# Recognition of HypA by a Minibinder

HypA is a maturation factor that helps deliver nickel to hydrogenases. The site considered here is an exposed strand and the end of a neighboring helix.

Target sequence: MHEITLCQRALELIEQQASAYGAKRVTAVWIKIGAFSCVETSALSFCFDLVCRGTIAEGCKLHLEEQEAECWCEHCQQYVTLLTHRVRRCPQCHSDTLRIVADDGLQIRRIEIDETED

Starting binder, 63 residues: MKIEIVIDKNGRLYLVIDLLGKEIILDPEKGRKILKEFRKEYKGKNEEEAYRLLLEFLEKFNQ

Backbone model:
């Protein structure tokens, strides 16, 4: 998927939540990136800055966190975490019967808003 | 004062108000009500006065 589209969707959620609490500015956002999202973080950061221009989130500090690559191993019948998403083999049994459990998109985890004092 | 909207891994929403280095965690509905009332009286107060006001609204909305 495209970083621009993801950023536009993220901004919509950010504005929706900030507006529900009467915010006039968003000063920081924490976004968790799914390990299997195929999202390039530097490109995402650049796109987010562009998308936010002219909005209440313009100039906000972006905090990106990569989610661990959690999977279900069908052979072991247990949850495992991959050290790298490039190698999709169970670290316990080395089988390739992993089912992806970790999120494959963006999750907004925290939105810092400015208390609107004129 | 710092206000954060926190979304946990299950999608549950919390409002966190950080004032005088103390974190007050509220569910979304209570947080919205408190912020609405707090903003009406917040203007012109220093941080200590604002914190006391916030505590008064917390007690009010616990009833």
């Amino acid at each position: 998927m495209h970083e621009i589209t993801l950023c536009q969707r993220a901004l919509e959620l950010i504005e929706q939540q900030a507006s529900a609490y009467g915010a006039k500015r968003v000063t920081a956002v924490w976004i968790k990136i799914g390990a299997f999202s195929c999202v390039e973080t530097s490109a995402l950061s650049f796109c987010f800055d562009l998308v936010c221009r002219g909005t209440i989130a313009e100039g906000c500090k972006l905090h990106l966190e990569e989610q661990e690559a959690e999977c279900w191993c069908e052979h072991c019948q247990q949850y495992v975490t991959l050290l790298t998403h490039r190698v999709r083999r169970c670290p316990q049994c080395h089988s390739d019967t992993l089912r992806i459990v970790a999120d494959d998109g963006l999750q907004i985890r925290r939105i810092e808003i400015d208390e609107t004092e004129d | 004062m710092k206000i954060e909207i926190v979304i946990d891994k299950n999608g549950r929403l919390y409002l966190v108000i950080d004032l005088l280095g103390k974190e007050i965690i509220l569910d979304p509905e209570k947080g919205r009500k408190i912020l609405k009332e707090f903003r009406k009286e917040y203007k012109g107060k220093n941080e200590e006065e604002a914190y006391r006001l916030l505590l008064e609204f917390l007690e009010k909305f616990n009833q």

The target strand runs from I108 to I113, with E115 just beyond it, and the helix presents Q17 and Y21. The binder's first strand pairs with the target strand through backbone hydrogen bonds. Every structure and binding outcome here is computed, not measured. Each trial makes replacements in the parent sequence, the best binder so far.

## The paired strands and the binder's helix

Trial 1. If K2Q and Y42M are made, binding is likely to be poorer. Binder K2 forms a salt bridge with target E112, which neutral glutamine cannot reproduce, while binder Y42 has no steady target contact. The variant cannot be placed reliably, so neither replacement can be singled out.

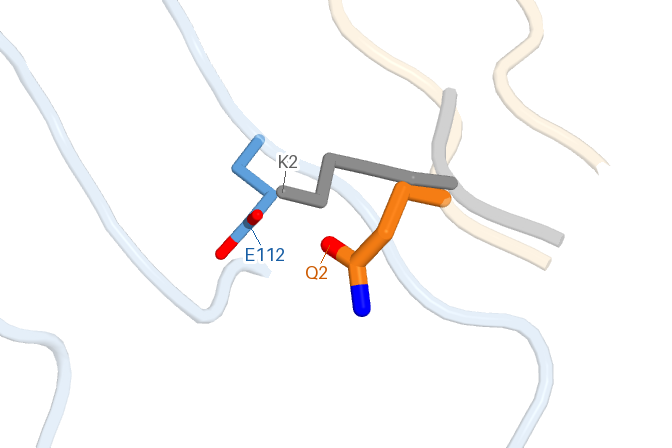
K2Q beside target E112, with the old side chain in gray, the new one in orange and target residues in blue. Only one of the repeated predictions is pictured each time, with dashes for its possible hydrogen bonds; a bond that most other predictions lack is treated as absent in the text.

Trial 2. With R32N and Y42E, predicted binding moves downward. R32, on the binder's helix, lies against target Y21, and the variant's position is uncertain. Both unsuccessful trials replace binder Y42, hinting that it may support the binder's fold.

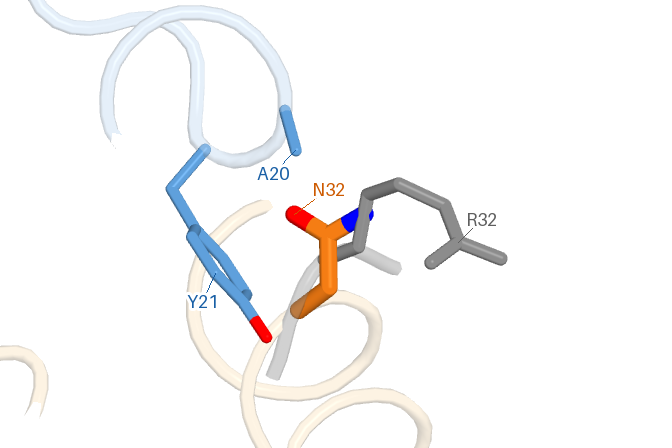
R32N near target A20 and Y21.

Trial 3. Swapping in K2D and E4W is expected to leave a much weaker binder, and no dependable complex emerges. In the parent sequence, K2 pairs with target E112 and E4 with target R110. Both salt bridges become impossible, and the new aspartate may repel E112.

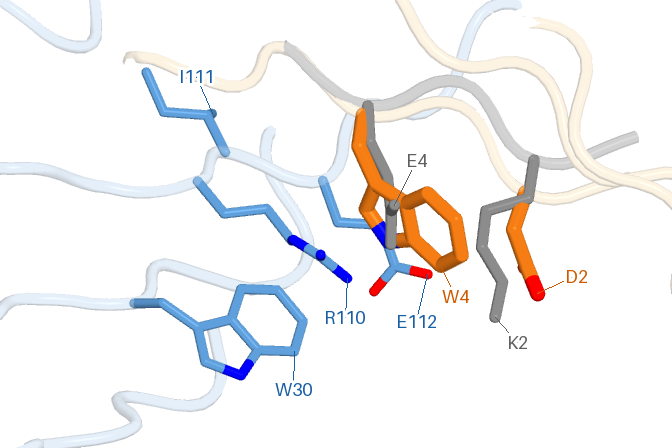
K2D and E4W with target W30, R110, I111 and E112.

Trial 4. I3R and R32V make the binder bind far worse in the prediction. Binder I3 shares a backbone hydrogen bond with target I113 and rests against I113 and E115. Arginine may sit poorly by that hydrocarbon side chain, and valine tends to destabilize helices, but the variant has no reliable placement to test either idea.

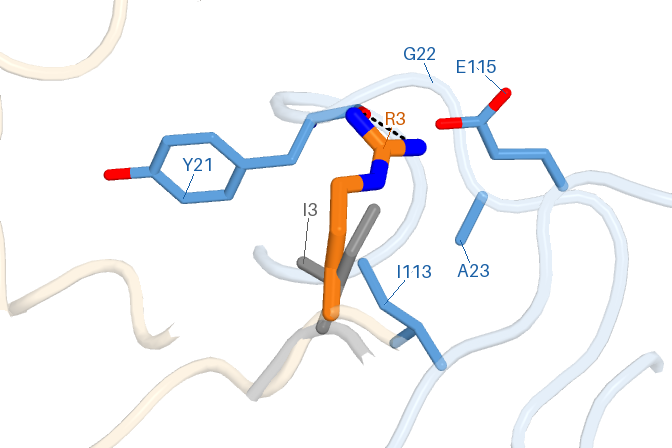
I3R near target Y21, I113 and E115.

## The surface around target Y21 and I113

Trial 5. If I7F and L15Y are built in, the target is predicted to find an essentially unchanged partner. Binder F7 keeps isoleucine's contacts with target I108 and R109 and also reaches Q17 and I111. Binder Y15 meets target Y21 as leucine does. Binder I3 gains contact with that ring while I5 and R32 lose it, so the larger side chains seem mainly to redistribute packing.

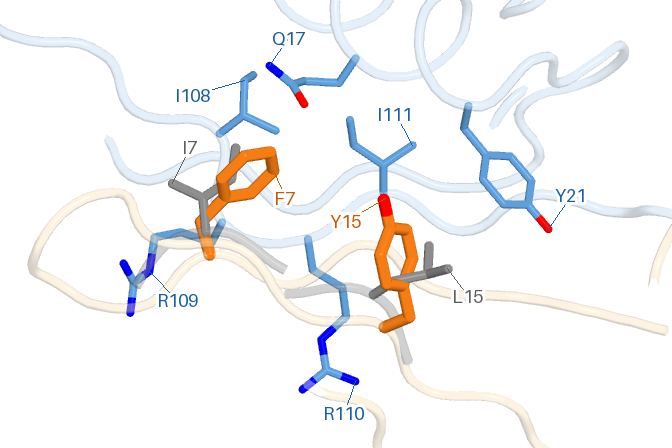
I7F and L15Y among target Q17, Y21, I108, R109 and I111.

Trial 6. I3Q with R32A likely makes the binder neither tighter nor looser. Binder Q3 retains the backbone bond and packing with target I113, though it leaves E115, and binder A32 still touches target Y21. New polar contacts join binder E23 to target R110 and binder Y42 to target E115. Neither isoleucine nor arginine appears indispensable at these positions.

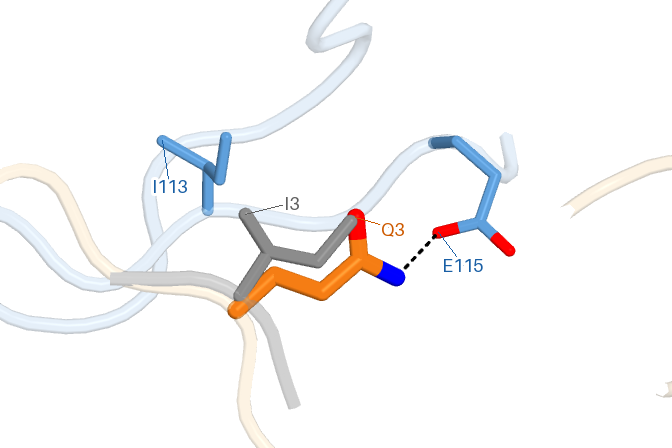
I3Q beside target I113 and E115.

Trial 7. If P28L and L35P are made, binding is likely to be much poorer. Binder P28 only grazes target Y21, whereas L35 rests against it from the binder's helix. Proline lacks the amide hydrogen a helix needs, so distortion may explain why the variant finds no convincing fit.

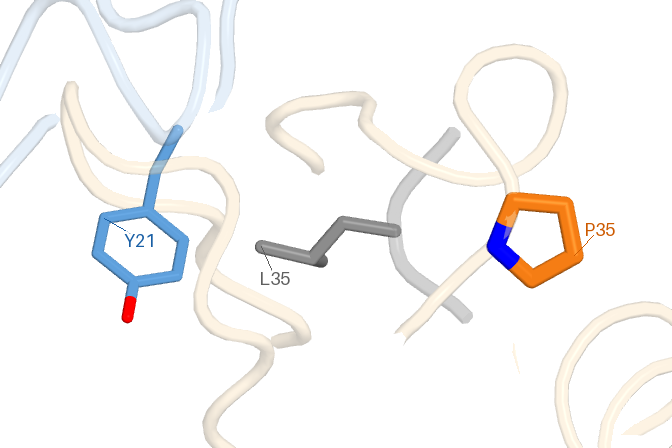
L35P near target Y21, with the variant laid onto the earlier design's pose.

Trial 8. For I3A with K9Y, the predicted direction is steeply downward, and the arrangement of the complex is uncertain. Binder K9 is a loop residue that merely brushes target R109. At binder position 3, alanine may be too short to cover target I113 as isoleucine and glutamine do, although K9Y could contribute.

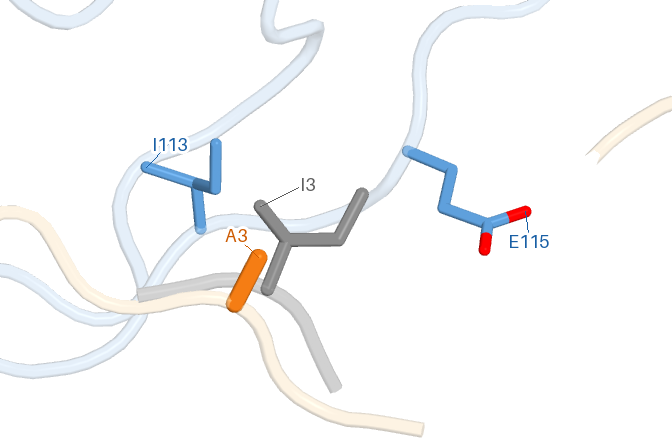
I3A beside target I113 and E115.

Trial 9. Swapping in K2R and V6D should leave a weaker binder, by prediction. Arginine preserves the charge facing target E112, but aspartate removes the valine that lies against target R110. Despite its complementary charge, aspartate is a poor strand former and is the likelier cause. No trustworthy placement is available to confirm this.

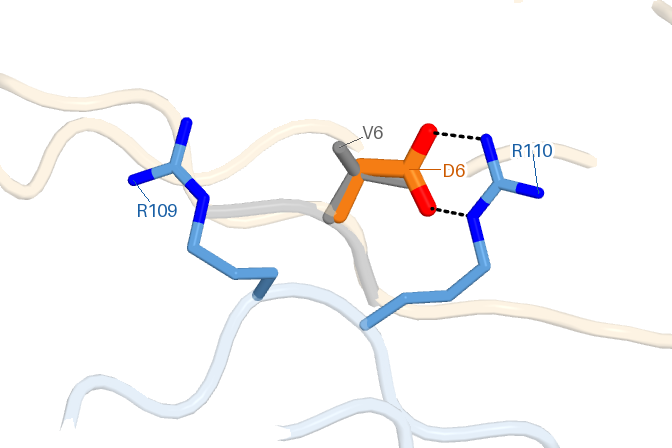
V6D near target R109 and R110.

## The binder's second strand and nearby positions

Trial 10. L13S and K40R make the binder bind better in the model. Binder L13 presses against target Q17, while the smaller serine only skims Q17 and Y21. Binder I7 now reaches Q17, perhaps using the vacated room, but stops packing against R109, and binder K2 loses its salt bridge. Neither residue at binder position 40 steadily touches the target. The contacts do not clearly explain the gain. Both replacements enter the parent sequence.

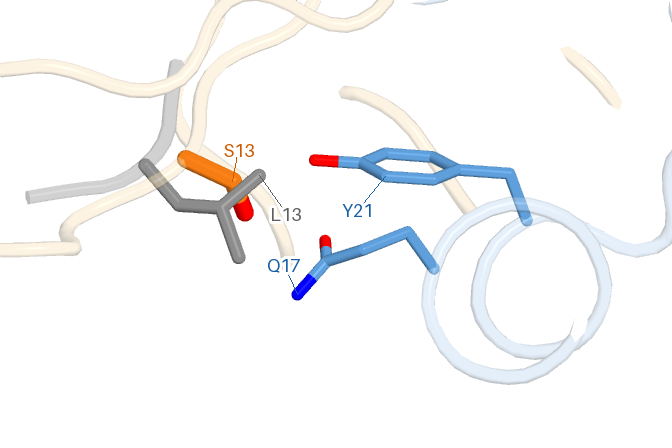
L13S beside target Q17 and Y21.

Trial 11. If S13Y and P28L are introduced, the target is expected to find a looser partner. Binder Y13 lies against target Q17, and binder I7 loses its contact there, suggesting competition for space. Binder position 28 trades a glancing contact with target Y21 for one with Q17. Binder K2 regains its salt bridge, but L35 leaves target E115.

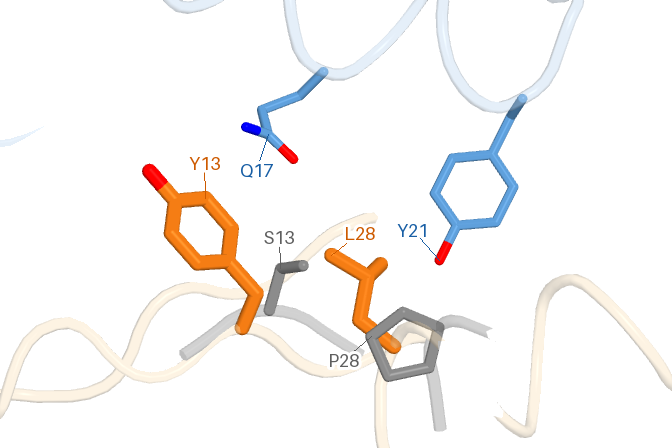
S13Y and P28L near target Q17 and Y21.

Trial 12. D8F with S13P likely leaves binding about level with the parent sequence. Binder position 8 gives up its faint contact with target R109. Compact P13 meets target Q17 and hydrogen-bonds through its backbone to Y21, while binder I5 leaves Q17 and L35 leaves target E115. Gains and losses may cancel.

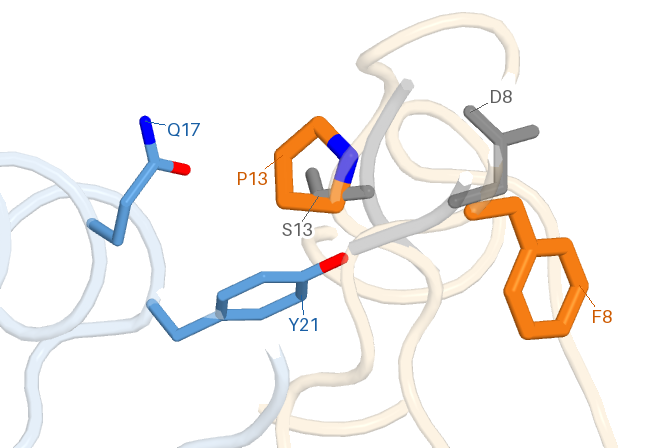
D8F and S13P, with target Q17 and Y21.

Trial 13. If P28G and R39L are made, binding is likely to be comparable. Binder G28 grazes target Y21 as proline does. Binder R39 bonds to the backbone of target G22 and forms a salt bridge with E115, whereas leucine simply rests against E115, which binder I3 and L35 no longer touch. These peripheral polar bonds seem dispensable, perhaps because water competes for them.

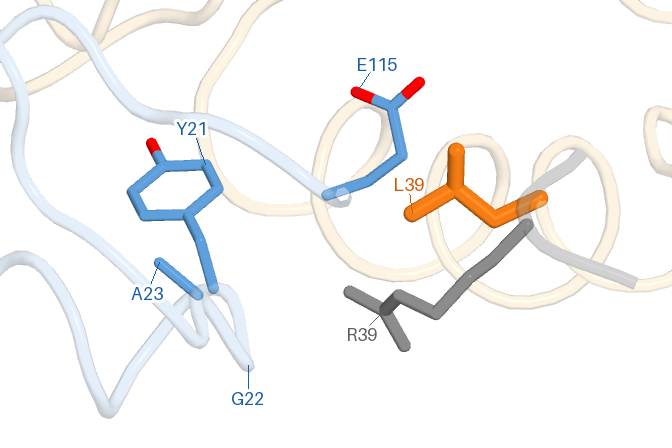
R39L near target Y21, G22 and E115.

## The binder's first strand opposite target E112

Trial 14. With K2R and Y14R, predicted binding moves upward. Binder R2 forms a salt bridge with target E112, where lysine now only packs. Binder R14 makes a backbone hydrogen bond to target Y21, which the old tyrosine scarcely reaches. Binder I7 adds contact with target I111 and S13 with Y21, while E4 stops packing against target R110. The credit cannot be divided, and both replacements are carried forward.

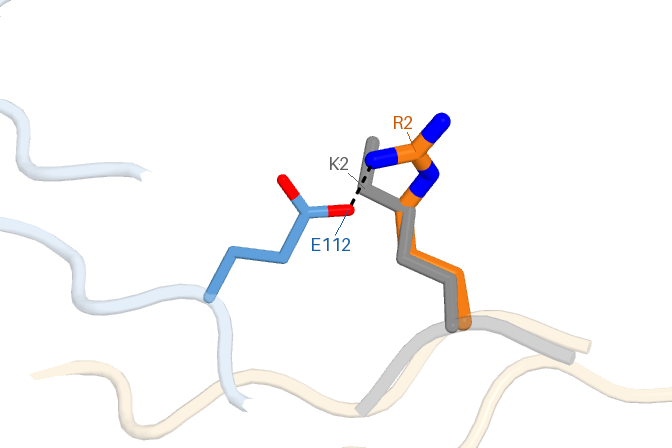
K2R beside target E112.

Trial 15. Swapping in R2M and D27A is predicted to leave an equally good binder. Methionine exchanges the salt bridge to target E112 for packing, and binder position 27 stays marginal to target Y21. A long side chain may therefore serve at binder position 2 without a charge.

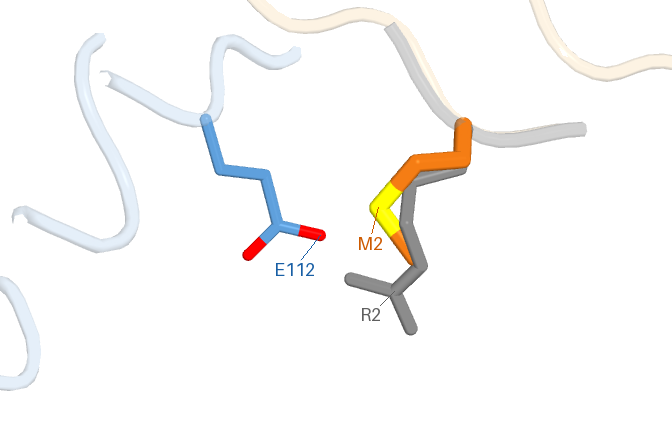
R2M beside target E112.

Trial 16. E4F and E29S make the binder bind better, according to the prediction. Binder E4 lies against the like-charged target E112, whereas phenylalanine spans target W30, R110 and E112. The ring plausibly removes repulsion while covering tryptophan and the hydrocarbon stems of the charged residues. Binder position 29 has no steady contact before or after, though an indirect effect remains possible.

Elsewhere, binder E23 pairs with target R110, I5 reaches target I113, and R39 shifts its hydrogen bond from target G22 to T116. Binder I7 loses its contact with target I111, and R14 its bond to target Y21. Both replacements join the parent sequence.

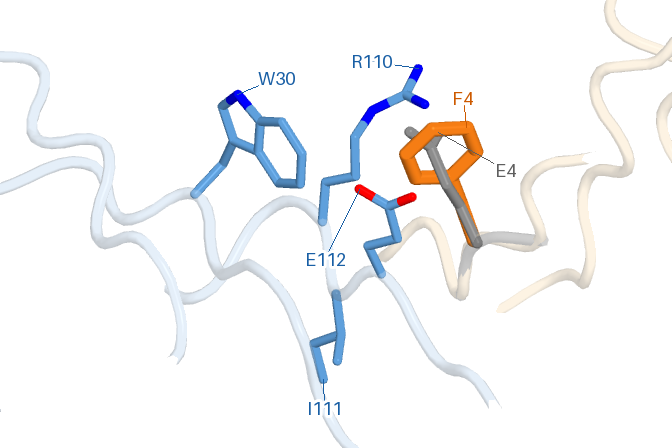
E4F among target W30, R110, I111 and E112.

Trial 17. If F4P and S13N are engineered in, the target is expected to find a far looser partner, with no credible placement. Proline removes the aromatic ring and probably disrupts the binder's pairing strand. Asparagine may also disturb the hydrogen bonds that binder S13 now makes to target Q17 and Y21.

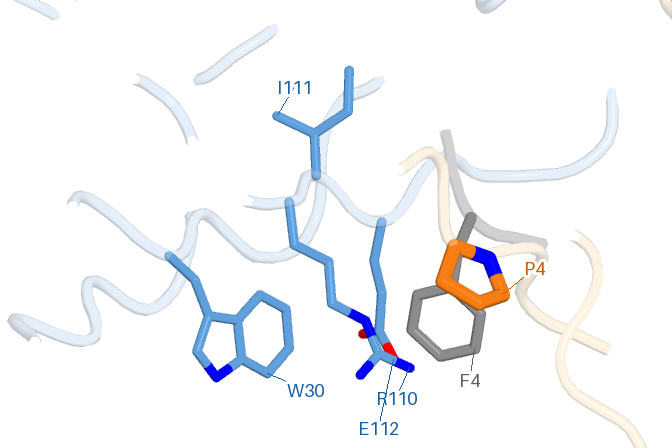
F4P among target W30, R110, I111 and E112.

## The whole interface

The best design comes from trial 16. It carries K2R, E4F, L13S, Y14R, E29S and K40R, has a confidently modelled interface, and is predicted to bind far better than the starting binder.

Final sequence: MRIFIVIDKNGRSRLVIDLLGKEIILDPSKGRKILKEFRREYKGKNEEEAYRLLLEFLEKFNQ

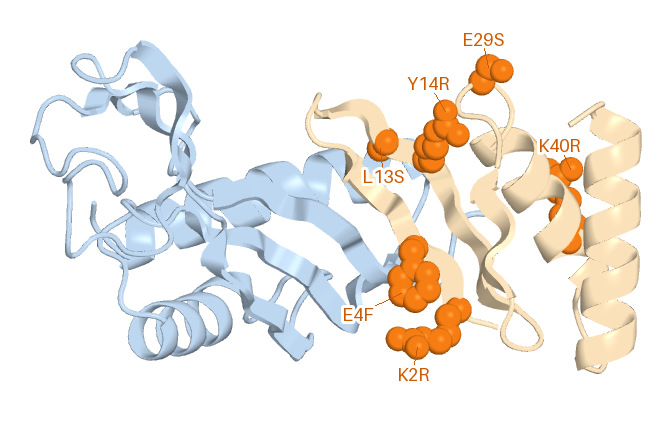
The final complex, with the target in pale blue, the binder in pale orange and side chains that differ from the start as orange spheres.

Because the replacements come in pairs, individual preferences remain inferences. The predictions favor an intact binder strand whose positions 3, 5 and 7 hydrogen-bond to the backbone of target I113, I111 and R109. Isoleucine suits all three, with glutamine tolerated at 3 and phenylalanine at 7. Between them, the favored residues are phenylalanine at 4, covering target W30, R110 and E112, and valine at 6, against R110. Binder position 2 accepts arginine or methionine opposite target E112, and binder E23 supplies a counter-charge for target R110.

Against the target helix, the predictions favor a small residue such as serine at binder position 13, with binder I5, L15 and R32 around target Y21. They disfavor designs with proline in the pairing strand or the binder's helix, aspartate at 2 or 6, alanine or arginine at 3, tyrosine at 13, or a replacement of binder Y42.